Designing a nanobody against a Thermococcus DUF835 protein

The target is a DUF835 domain-containing protein from Thermococcus.

Target sequence: MLFINSEDLLMGYSVFFSLPVVGLLRIGKMFKSFKEDNRVKVSLEPGGYLYPSLNLDPIFTLLKDRDILVIGRNAPLFEKYGIPALWISKVEKENTISPTDLVKLHYLAINSVTEDSVLILDGIEYLILENGFESVFKFLVHLKDHILMKKAIFIVVVDERALEKRHIFLLEREFERISPAY

Starting nanobody, numbered sequentially rather than by an antibody scheme: QVQLQESGGGLVQAGESLRLSCAASGGTSSLKTMGWFRQAPGKEREFVASIFLLVGHTYAMDFVKGRFTISRDNSKNTLYLQMNSLKPEDTAVYYCAARKGPSINGRVEDFDYWGQGTQVTVSS

Every structure and outcome here comes from computation, not from measurement.

1. Does F52L+G101D give the nanobody a tighter hold? In the starting design, our first reference, F52 in CDR2 rests against target L69 and P84, while G101 in CDR3 just grazes target D67 and T114. Seemingly not: the predicted grip loosens drastically, and the reference stays. No reliable bound structure emerges. Losing the aromatic ring could be costly, as could placing an acid near target D67, but this pair cannot separate the two.

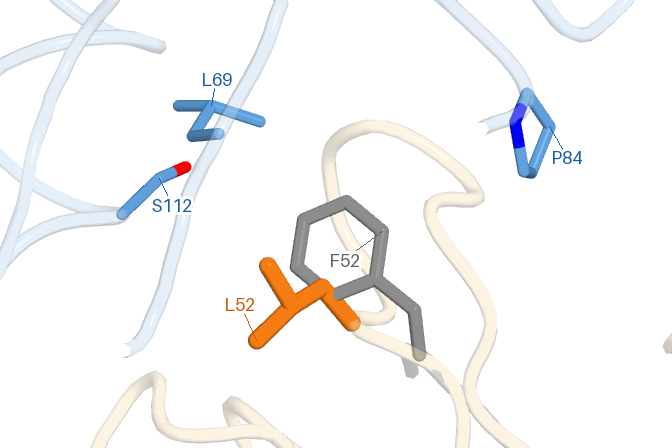
F52L beside target L69, P84 and S112, with the old side chain in gray, the new one in orange and target residues in blue. Each close-up shows one of several predicted models, with close polar atoms joined by dashes; the text goes by what most predictions agree on, which may be fewer bonds.

2. Is K32R+I104L deleterious to binding? K32 in CDR1 lies against target N111 and S112, and I104 in CDR3 meets target G82. No, it is predicted to be advantageous, and both substitutions enter the reference. R32 hydrogen-bonds to the backbone of target N111. L104 forms a backbone-to-backbone hydrogen bond with target G82 and also reaches P84, while binder L54 shifts from target L108 to N111. Either new hydrogen bond may help, so neither substitution can claim the gain alone.

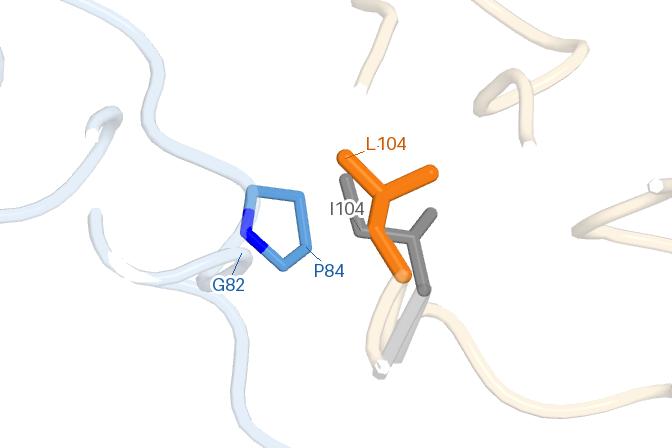
I104L with target G82 and P84.

3. Does G101S reduce affinity? The CDR3 glycine makes only glancing contact with target D67 and T114. Yes, predicted affinity falls steeply, so glycine stays. The variant cannot be placed on the target with confidence. Since serine is small, this suggests either very little room here or a backbone shape that depends on glycine's flexibility.

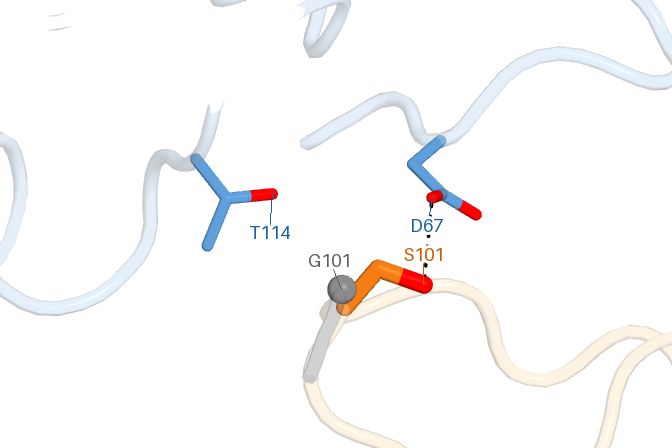
G101S with target D67 and T114.

4. What does L54K mean for target engagement? This CDR2 leucine leans on N111 and S112 in a target helix. Engagement is predicted to be far weaker, and the reference is unchanged. There is no trustworthy complex to inspect, but a charged lysine may be hard to accommodate where a nonpolar side chain sits against uncharged residues.

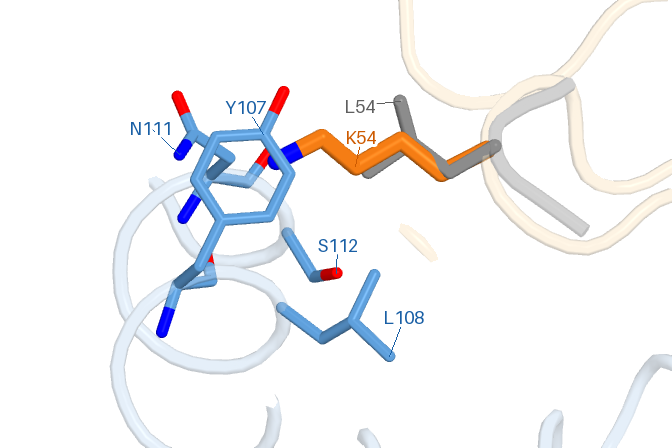
L54K, overlaid on the reference pose, with target Y107, L108, N111 and S112.

5. Briefly, what does L54Q do to binding? The same leucine, in contact with target N111 and S112, now gives way to a neutral polar residue. It impairs predicted binding, so leucine is kept. Q54 hydrogen-bonds to the backbone of target N111 but loses the leucine's packing. Snug nonpolar contact appears to be worth more here than an added hydrogen bond.

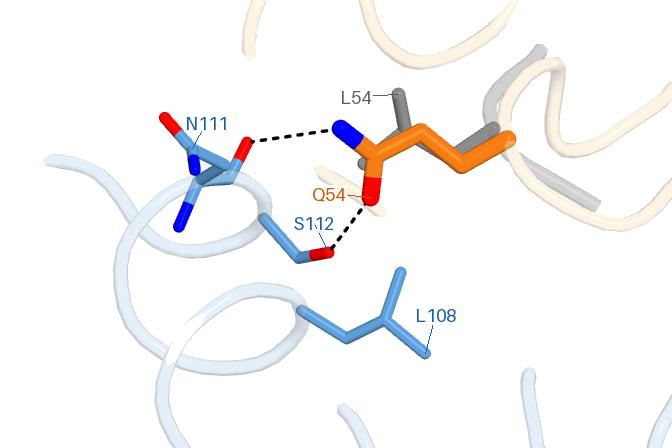
L54Q with target L108, N111 and S112.

6. Is P102H better, worse or a tie? The proline in CDR3 nestles against target D67 and L69. The prediction is much worse, and proline remains. No convincing binding arrangement is found. Histidine's bulky, polar ring may simply not fit where the loop runs so close to the target.

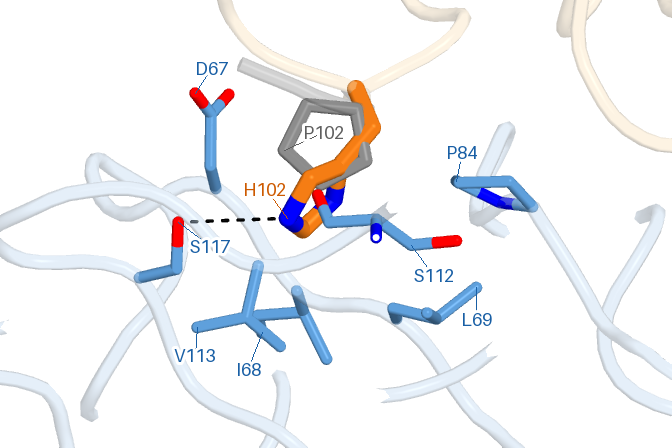
P102H among target residues including D67, L69, P84 and S112.

7. Does the G101T variant hold on more tightly? Again the residue replaced is the CDR3 glycine that brushes target D67 and T114. Seemingly not: its modelled grip is far looser, and the reference stands. As with serine, no dependable complex appears. Threonine is larger and branched, so the result fits the idea that this part of the loop has little tolerance for a side chain.

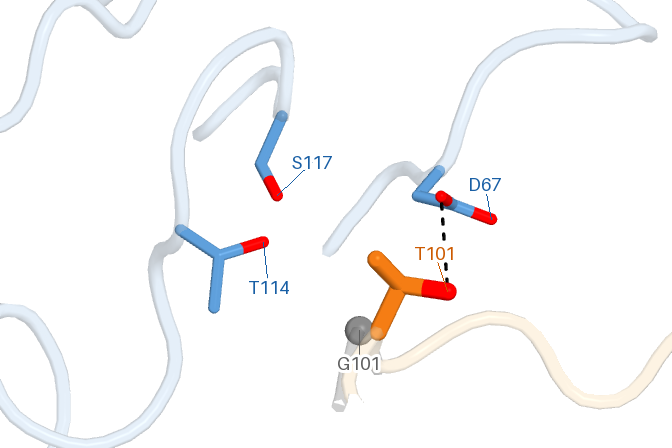
G101T with target D67, T114 and S117.

8. Is S103R harmful to binding? S103 in CDR3 touches target D67 and hydrogen-bonds to it through the backbone. No, the computed effect is beneficial, and R103 joins the reference. The arginine forms a salt bridge with target D67 and hydrogen-bonds to the backbone of D65 and R66. Elsewhere, binder H57 gains contact with target A85, and binder N105 bonds to the backbone of target Y81. A long, positive side chain plausibly suits the aspartates of this target loop.

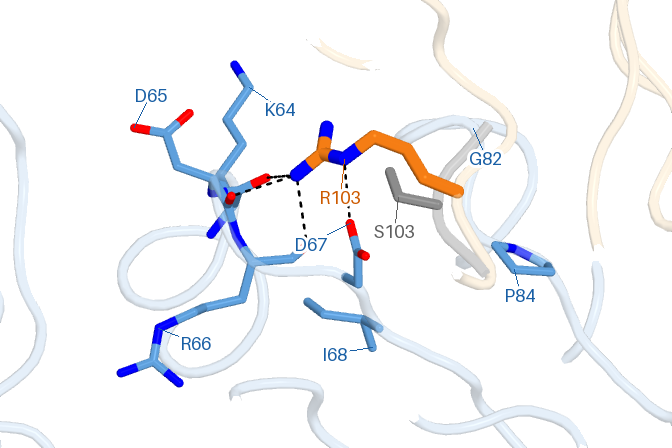
S103R with target residues including K64, D65, R66 and D67.

9. Does R99F lower affinity? R99 in CDR3 makes its own salt bridge with target D67. Yes, affinity is expected to decrease, and arginine is retained. F99 hardly reaches the aspartate. The likely cost is the lost charge pairing, which a neutral aromatic ring cannot replace.

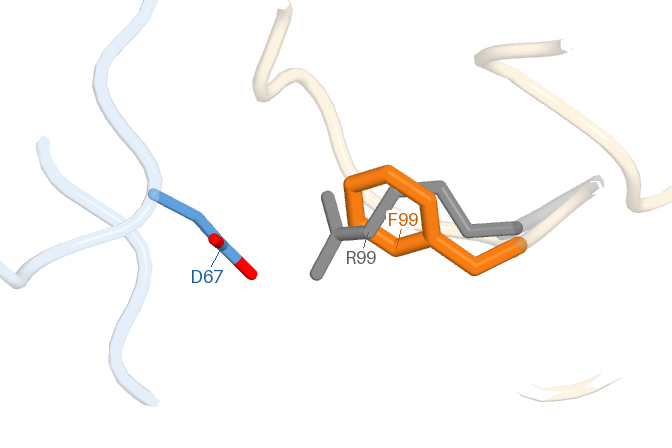
R99F with target D67.

10. What is the consequence of R99K+L104M for engagement? In CDR3, R99 pairs with target D67, and L104 sits against target G82 and P84. Much weaker engagement is predicted, so neither substitution is kept. K99 preserves the salt bridge, and M104 touches target P84 and makes a backbone hydrogen bond with G82. However, binder R103 trades its salt bridge to target D67 for other contacts, and binder H57 loses target P84. These indirect shifts may matter, but they do not clearly explain so large a drop or show which substitution causes it.

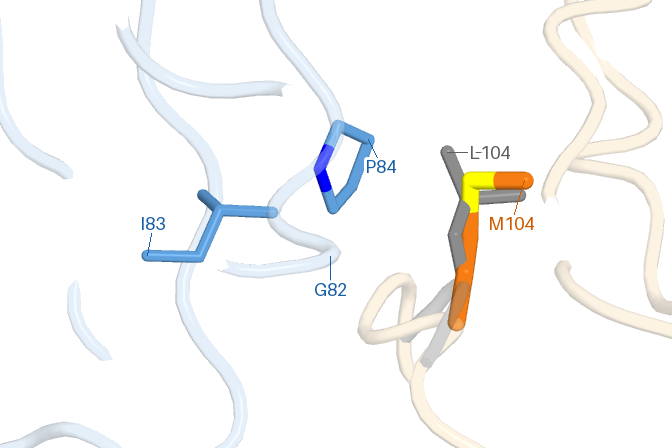
L104M with target G82, I83 and P84.

11. In short, how does P102V affect binding? This is the CDR3 proline that lies on target D67 and L69. There is essentially no predicted effect, and the reference keeps proline. V102 makes a backbone hydrogen bond to target D67 and contacts D67, P84 and S112. Meanwhile, binder F52 loses target L69 and S112, and binder R103 swaps its salt bridge for other contacts with target D67. Set beside histidine, valine suggests that compact, nonpolar shape matters more than the proline ring itself.

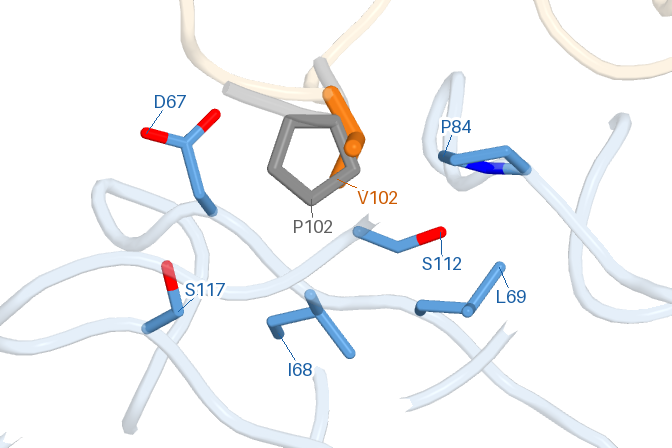
P102V among target residues including D67, L69, P84 and S112.

12. Better, worse or tie for G56R? This CDR2 glycine only skims target E94. The prediction is a tie, so the substitution is not carried forward. R56 lies against target E94 and forms a salt bridge with it, but binder framework residue R72 loses its bridge to the same glutamate. One arginine seems merely to take over from another.

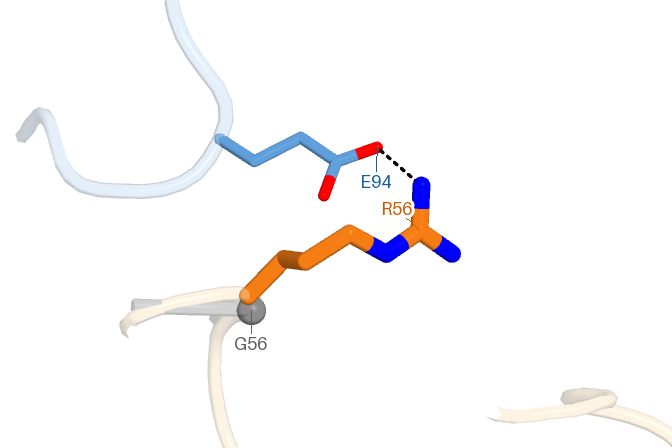
G56R with target E94.

13. Does V55H+R103K tighten the nanobody's hold? V55 in CDR2 is tucked against target L86, N95 and L108, while R103 in CDR3 pairs with target D67 and bonds to the backbone of D65 and R66. Apparently not: the computed grip weakens greatly, and the reference stays. H55 keeps only the contact with target L86. K103 still touches and hydrogen-bonds to target D65 and D67, without the salt bridge. Histidine may fit the largely nonpolar patch poorly, though this trial alone cannot assign the loss.

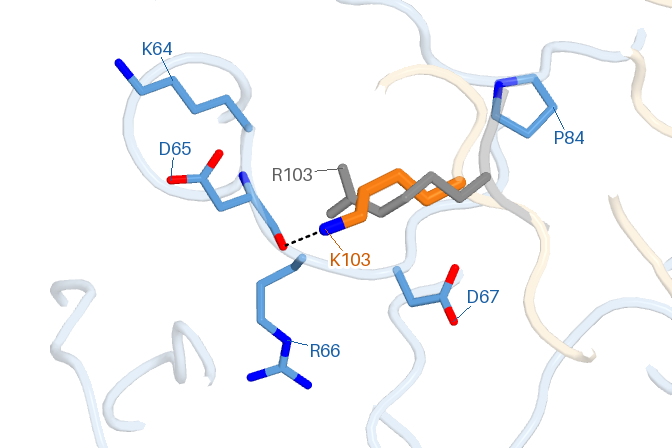
R103K with target K64, D65, R66, D67 and P84.

14. Is N105K deleterious? N105 in CDR3 hydrogen-bonds to the backbone of target Y81, rests on G82 and shares a backbone-to-backbone hydrogen bond with that glycine. No, it is predicted to be advantageous, and the variant becomes the reference. K105 retains only the backbone bond with target G82, and binder R107 now sits near the like-charged target R39. These contacts do not explain the gain.

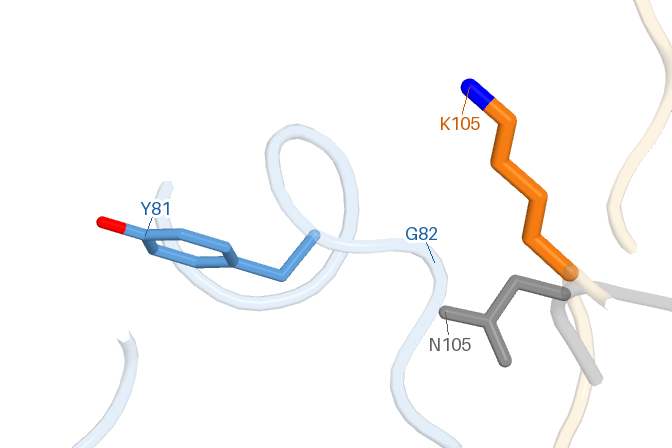
N105K with target Y81 and G82.

15. Does R103K on its own reduce affinity? The CDR3 arginine still bridges to target D67 and bonds to the backbone of D65 and R66. No, predicted affinity seems steady, and the reference keeps arginine. K103 simply lies against target D67, and binder R107 loses a salt bridge with target D65. Length and positive charge may therefore matter more at 103 than arginine's particular bonds. The result also points to V55H as the likelier problem in trial 13, although that variant lacks N105K.

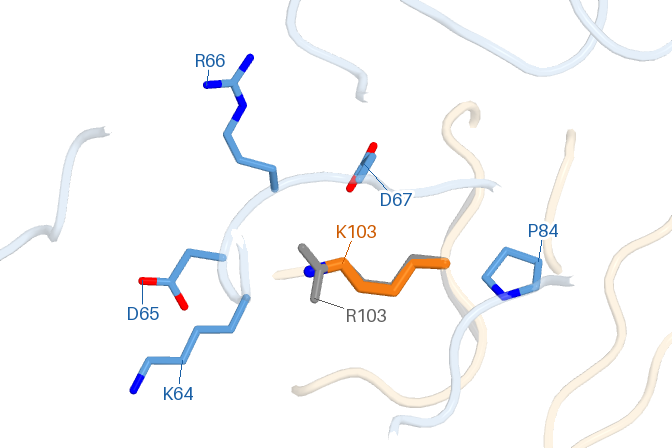
R103K, with the reference overlaid on the variant's pose, beside target K64, D65, R66, D67 and P84.

The best design carries K32R+S103R+I104L+N105K. It is predicted to bind far better than the starting nanobody, and its interface is modelled with confidence.

Final sequence: QVQLQESGGGLVQAGESLRLSCAASGGTSSLRTMGWFRQAPGKEREFVASIFLLVGHTYAMDFVKGRFTISRDNSKNTLYLQMNSLKPEDTAVYYCAARKGPRLKGRVEDFDYWGQGTQVTVSS

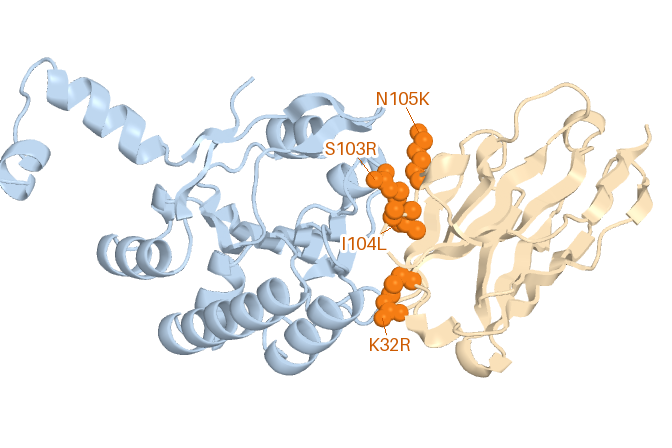
The final complex, with the target in pale blue, the nanobody in pale orange and the side chains changed from the start as orange spheres.

So what does this target want from a binder? The predictions favor positive side chains in CDR3 facing the target loop around D65 and D67: arginine at binder position 99, and arginine or lysine at 103. Between them, they favor glycine at 101 and a compact, nonpolar proline or valine at 102. Binder L104 and K105 make backbone hydrogen bonds with target G82, and binder R32 bonds to the backbone of target N111. The support for R32 and L104 comes only as a pair, and the preference for K105 is unexplained.

In CDR2, the predictions favor keeping the nonpolar contacts: binder L54 on target N111 and S112, binder F52 on target L69 and P84, and binder V55 on target L86, N95 and L108. The evidence for F52 and V55 is less direct, since neither is changed alone. The things to avoid are a side chain at binder position 101, histidine at 102 and probably 55, phenylalanine at 99, and polar or charged residues at 54. A new salt bridge to target E94 is expected to add little if it displaces the one from binder R72.